Interviewer: What is the target?

Designer: A PqqD family protein from Pseudonocardiaceae, possibly just one domain of it.

Interviewer: Its sequence is: MEHTIPLRRADVRTRRYRGVLVIATSERAFELNEEAEFVFRAIDGAATVHDIAARLADRYRYALLDAIADTWALVEALAERNVVVTAPGQAGATSSYGWTSPSAL

The starting nanobody, numbered sequentially along its chain, is: QVQLVESGGGLVQAGDSLRLSCAASGRTHSIQEMGWFRQAPGKERERVASIGRFISETDYADSVKGRFTISRDNAKRTLYLQMNTLKPEDTAVYYCAARATGRRMYWGQGTQVTVSS

Where is the site?

Designer: The binder's CDR2 meets a target strand around F30 and E31, CDR1 lies along the helix bearing D70 and A73, and CDR3 touches the tail around W99. All structures and outcomes here come from computation, not experiment.

Interviewer: Does binding get worse or better with F54I and E57Q?

Designer: Worse, most likely. In CDR2, F54 packs against target A36 and L74, while E57 forms a salt bridge with target R81. The mutant has no reliable pose, and either mutation could be responsible.

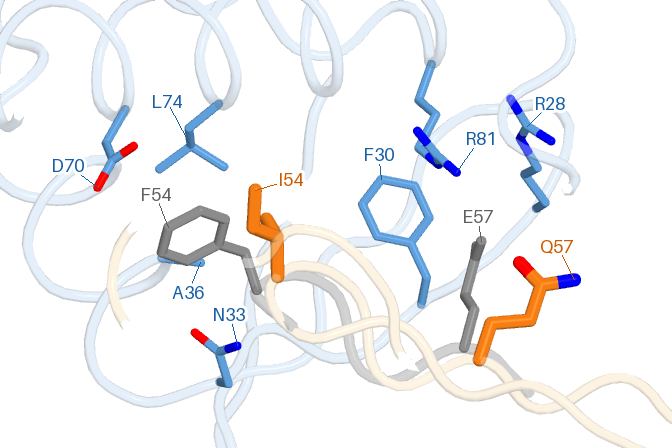
F54I and E57Q near target A36, L74 and R81, with old side chains gray, new ones orange and target residues blue. Here and below, any dashes link polar atoms that lie close in one sampled model; only those that persist from model to model count as bonds in the text.

Interviewer: How does F54I alone compare with the running best?

Designer: It is predicted to bind more weakly, again without a dependable pose. Isoleucine branches close to the backbone, which may disturb this position's backbone hydrogen bond with target N33.

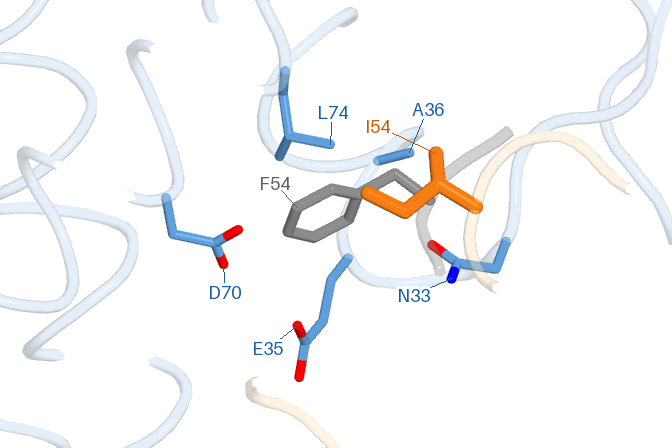
F54I beside target N33, A36 and L74.

Interviewer: Does the H29W, I55V mutant outperform the running best?

Designer: No, it is expected to underperform. H29 in CDR1 rests on target Y62, and I55 in CDR2 against target F30, L74, A77 and R81. The mutant's placement is too uncertain to assign new contacts.

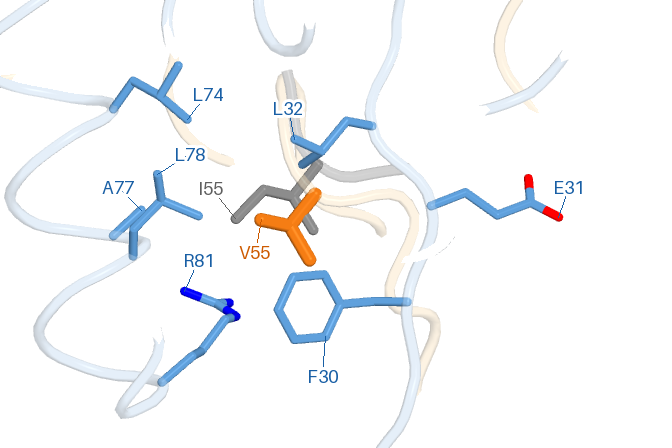
I55V near target F30, L74 and A77.

Interviewer: Does I55V alone make a better binder?

Designer: No, a worse one in the prediction, with no settled pose. Valine is a carbon shorter, and this version of the interface may need isoleucine's reach.

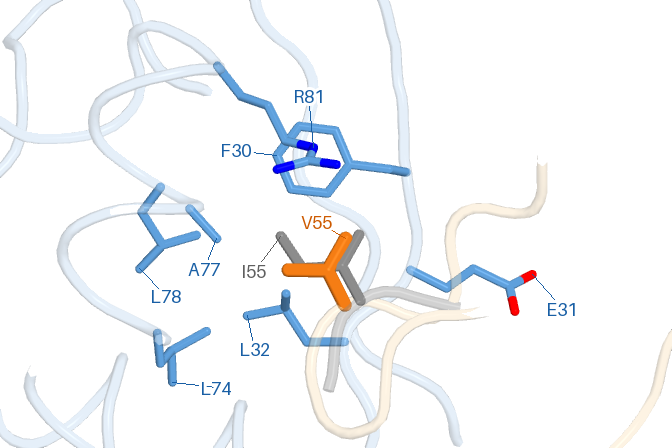
I55V among target F30, L74, A77 and R81.

Interviewer: What does E33I do to the interaction?

Designer: Nothing notable; the modelled interaction holds. This CDR1 position keeps touching target W99 and, as the pose shifts, reaches further along the tail to L105. Binder F37 and R47 also meet that leucine, yet the extra contact brings no advantage.

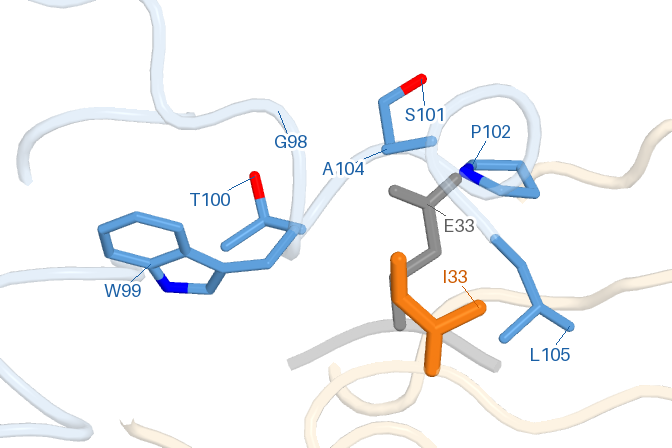
E33I beside target W99 and L105.

Interviewer: With H29K and R99Y, does the binder hold on any differently?

Designer: Not really, by prediction. K29 loses histidine's contact with target Y62. In CDR3, Y99 still packs against target Y97 and W99 but lacks arginine's hydrogen bond. A new salt bridge from binder E57 to target R28 may compensate.

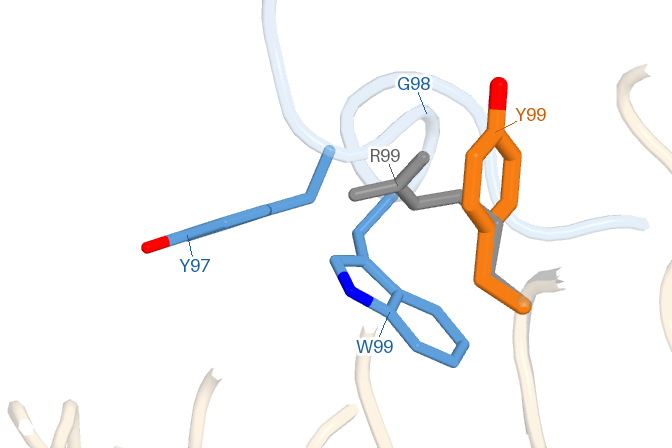
R99Y near target Y97 and W99, with the old binder laid onto the new pose.

Interviewer: Is binding worse or better with R27H and E33I?

Designer: Most likely neither. CDR1 gives up R27's salt bridge to target D66, while I33 reaches target L105 in a shifted pose. Since E33I alone is also neutral, that bridge looks dispensable.

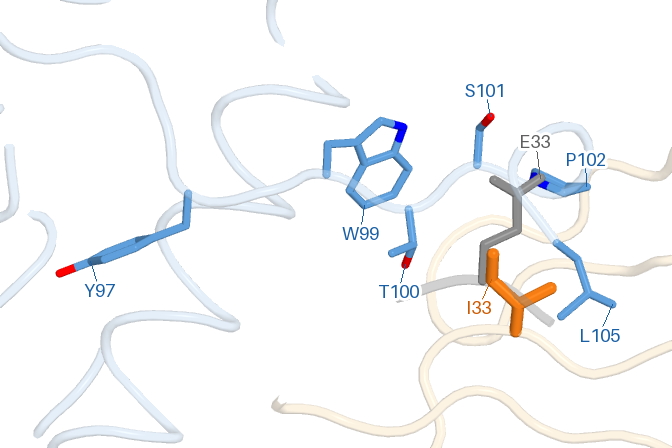
E33I near target T100, S101 and L105.

Interviewer: How does the E57R mutant compare?

Designer: Its computed binding is weaker, and its pose is uncertain. Arginine replaces the acid paired with target R81, so repulsion between positive charges is a plausible cause.

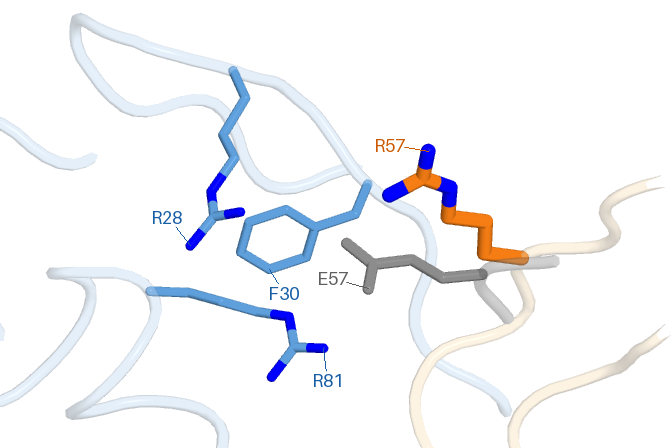
E57R near target R28, F30 and R81.

Interviewer: Do F54V and M105Y beat the running best?

Designer: No, they fall short in the prediction. Binder F54 loses its ring, and M105 in CDR3, which touches target W99, grows bulkier. No trustworthy pose emerges. Valine branches like isoleucine, but the blame cannot be separated.

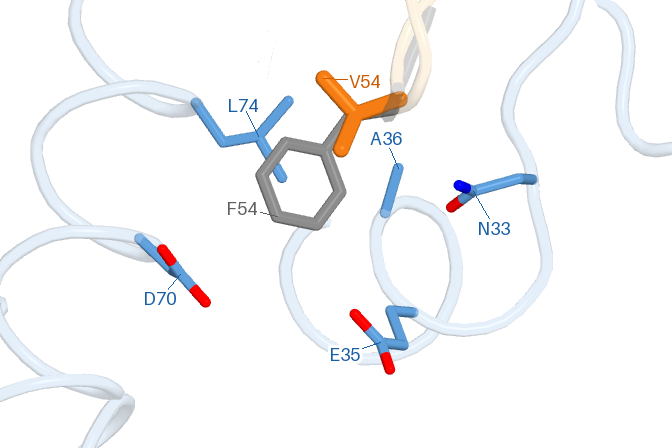
F54V beside target N33, A36 and L74.

Interviewer: Do F54Y and I55P improve the binder?

Designer: No, predicted binding worsens, with no clear pose. Tyrosine adds a hydroxyl near target A36 and L74, and proline constrains the backbone where CDR2 pairs with the target. Either could interfere.

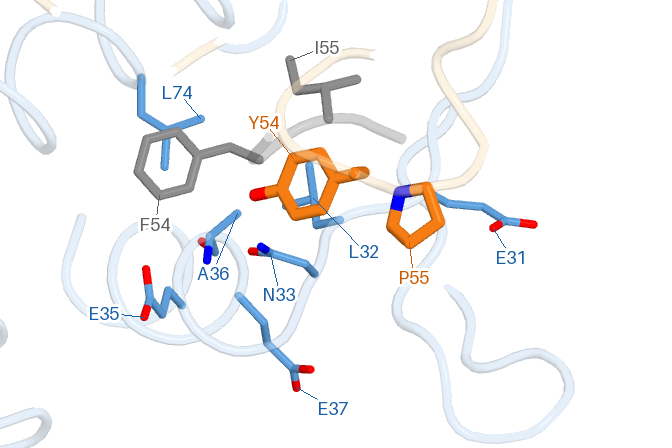
F54Y and I55P near target E31, N33 and L74, with the mutant laid onto the earlier pose.

Interviewer: What do S30Y and F54N do?

Designer: They tighten the modelled interaction, and both carry forward. In CDR1, S30 only grazes target D70, whereas Y30 packs on target A69. N54 loses packing but keeps the backbone bond to target N33 and adds another hydrogen bond to it. Binder H29 now bonds to target D70, while R27's salt bridge goes. Neither mutation can take sole credit.

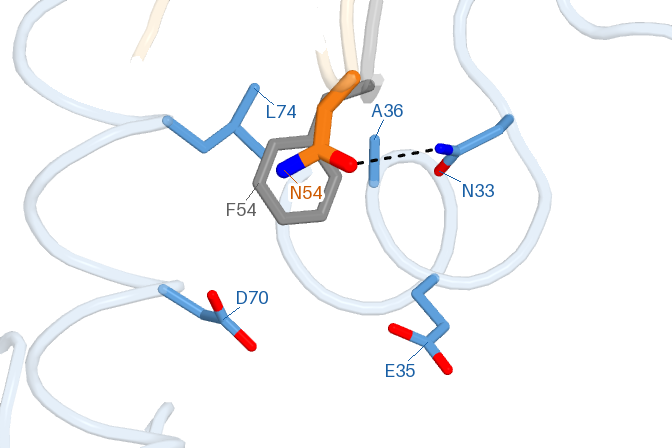
F54N beside target N33, A36 and D70.

Interviewer: Do Q32K and G102R change the hold?

Designer: Yes, it is expected to weaken. In CDR1, K32 trades glutamine's hydrogen bonds for salt bridges to target E76 and E80. In CDR3, R102 loses glycine's backbone bond to target E76, and binder H29 leaves target D70. The new charge pairs apparently cannot cover the losses.

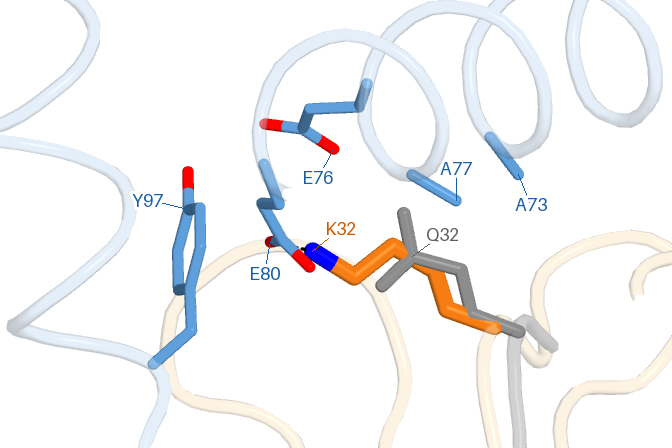
Q32K near target A73, E76 and E80.

Interviewer: Is binding worse or better with N54Y and G102P?

Designer: Far worse, most likely, with no credible pose. Tyrosine removes the amide beside target N33, and proline has no backbone hydrogen to offer target E76. Both could contribute.

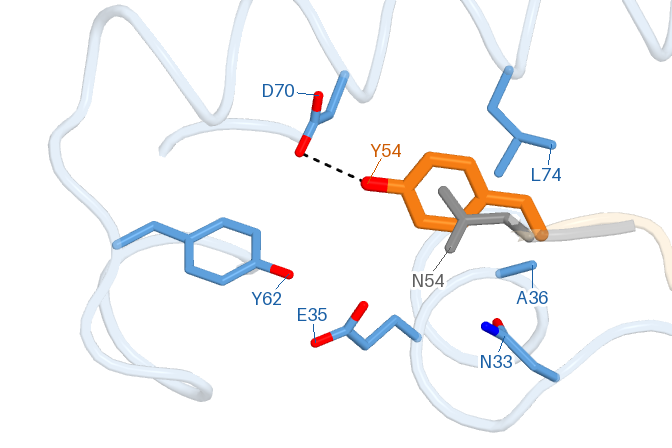
N54Y near target N33, A36 and L74.

Interviewer: How does the S50R, R99K mutant bind?

Designer: More weakly than the running best, in the model. S50 in CDR2 touches target W99, whereas R50 puts a positive charge near target R81. K99 loses arginine's salt bridge to target E80 and its tail contacts, and the pose shifts.

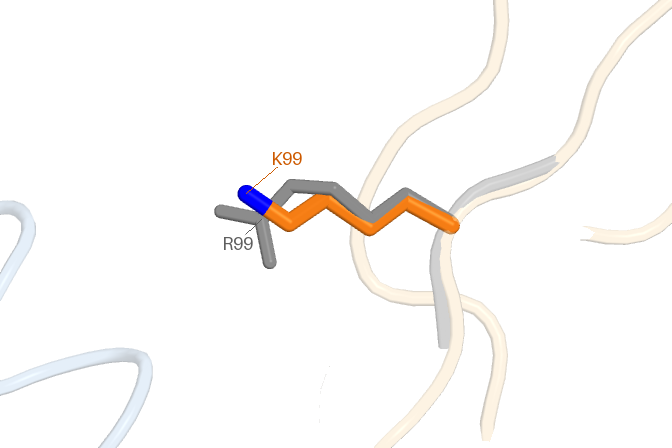
R99K, with the old binder laid onto the new pose and no target residue close enough to draw.

Interviewer: Does Q32I outperform the running best?

Designer: Yes, by a large predicted margin, so it is kept. Glutamine hydrogen-bonds to target E76 and the backbone of A73; isoleucine simply packs against A73, E76 and A77. Those alanines probably offer a nonpolar patch that suits a hydrocarbon side chain. Binder Y30 also gains contact with target W72.

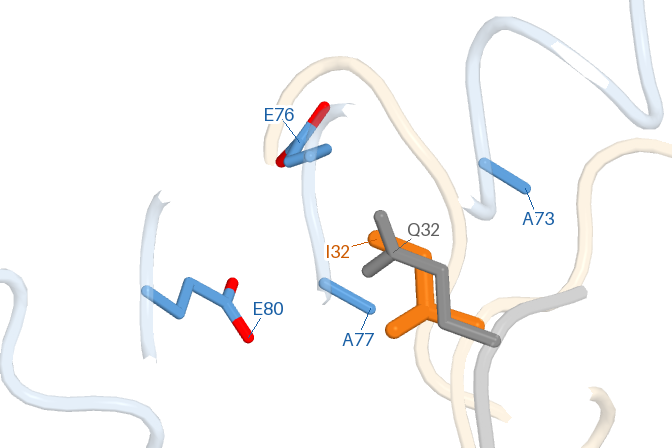
Q32I against target A73, E76 and A77.

Interviewer: Do N54F and I55V make a better binder?

Designer: Yes, by prediction, and both are kept. N54 by now only brushes the target; phenylalanine restores the backbone bond to target N33 and packs against A36, D70, A73 and L74. V55 keeps target F30 and R81 but loses L74 and A77. Valine hurts in the starting design, so either its surroundings now suit it or phenylalanine outweighs its cost.

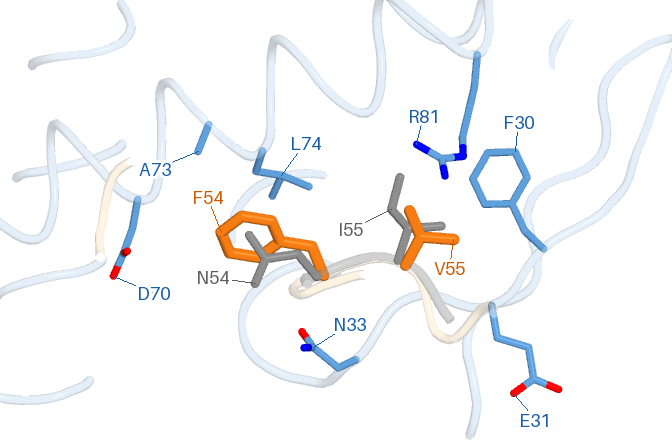
N54F and I55V near target F30, N33 and L74.

Interviewer: What do E33M and F54I do?

Designer: They greatly loosen the computed interaction, leaving no reliable pose. Methionine cannot reproduce binder E33's hydrogen bond to target W99, and isoleucine again removes the ring beside target L74. That echoes F54I alone, though E33M may contribute.

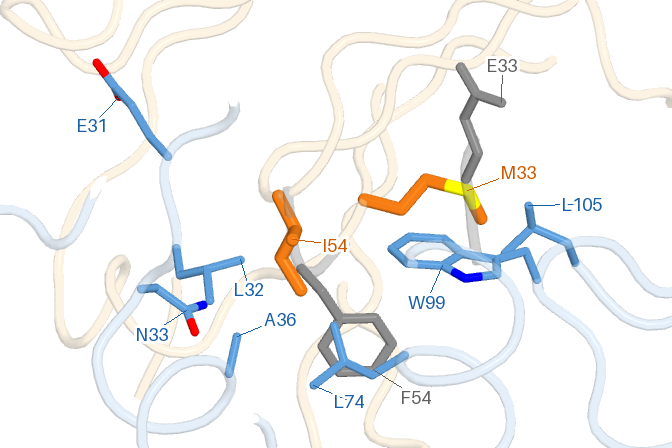
F54I and E33M near target N33, L74 and W99.

Interviewer: With E33K and G52A, does the binder hold on differently?

Designer: Yes, it is predicted to hold on better, and both stay. Position 33 moves from target W99 to L105, which binder F37 and R99 also engage. In CDR2, A52 just grazes target R81, where glycine makes no lasting contact. E33I also reaches that leucine without benefit, so the contacts do not fully explain the gain.

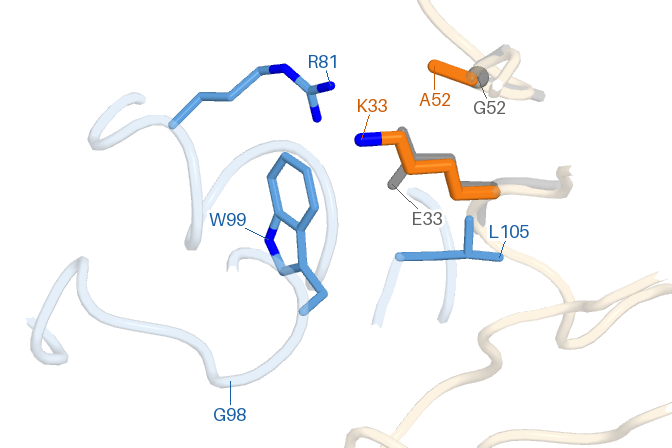
E33K and G52A near target R81, W99 and L105.

Interviewer: Is binding worse or better with I32T and M34I?

Designer: Worse, most likely. The smaller, more polar threonine keeps target A73 and A77 but loses E76. Position 34 in CDR1 hardly reaches target L105 either way. Binder R99 also loses its bond to that leucine's backbone, and K33 nears target R81's like charge.

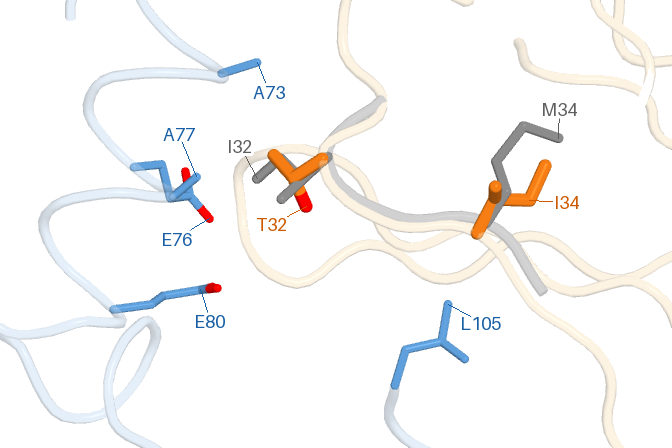
I32T and M34I near target A73, A77 and L105.

Interviewer: Which design is best overall?

Designer: The one carrying S30Y, Q32I, E33K, G52A and I55V, with F54 restored. Its predicted binding is far better than the start's, and its modelled interface is confident.

Its sequence is: QVQLVESGGGLVQAGDSLRLSCAASGRTHYIIKMGWFRQAPGKERERVASIARFVSETDYADSVKGRFTISRDNAKRTLYLQMNTLKPEDTAVYYCAARATGRRMYWGQGTQVTVSS

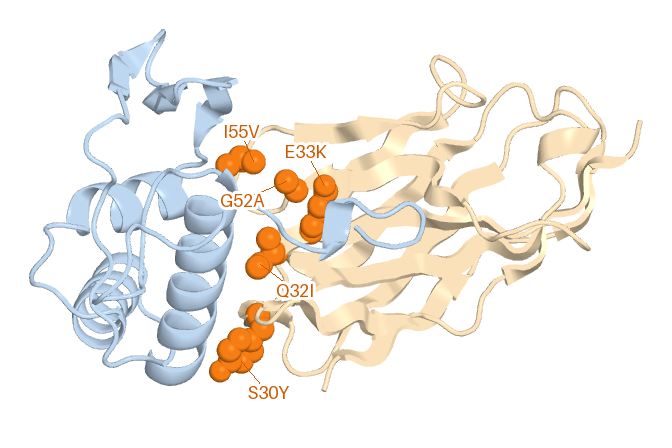
The final complex, with the target pale blue, the binder pale orange and side chains that differ from the start as orange spheres.

Interviewer: What does this target want from a binder?

Designer: The predictions favor a nonpolar side chain at binder position 32, against target A73 and A77; isoleucine there is the clearest single gain. They favor CDR2 backbone bonds from F54 and S56 to target N33 and E31. Phenylalanine suits position 54, although asparagine works alongside Y30, and position 55 takes isoleucine or valine depending on context.

Around that core, the best model pairs binder E57 with target R81, R53 with target D70, and R99 with target E80. Binder G102 bonds to target E76 through its backbone, while K33 and F37 cover target L105.

The predictions disfavor isoleucine at 54 and arginine at 57. Valine or tyrosine at 54, proline at 55, arginine at 50 and replacing G102 also look risky, though each appears only in paired mutations. Extra contacts or salt bridges alone do not ensure better predicted binding.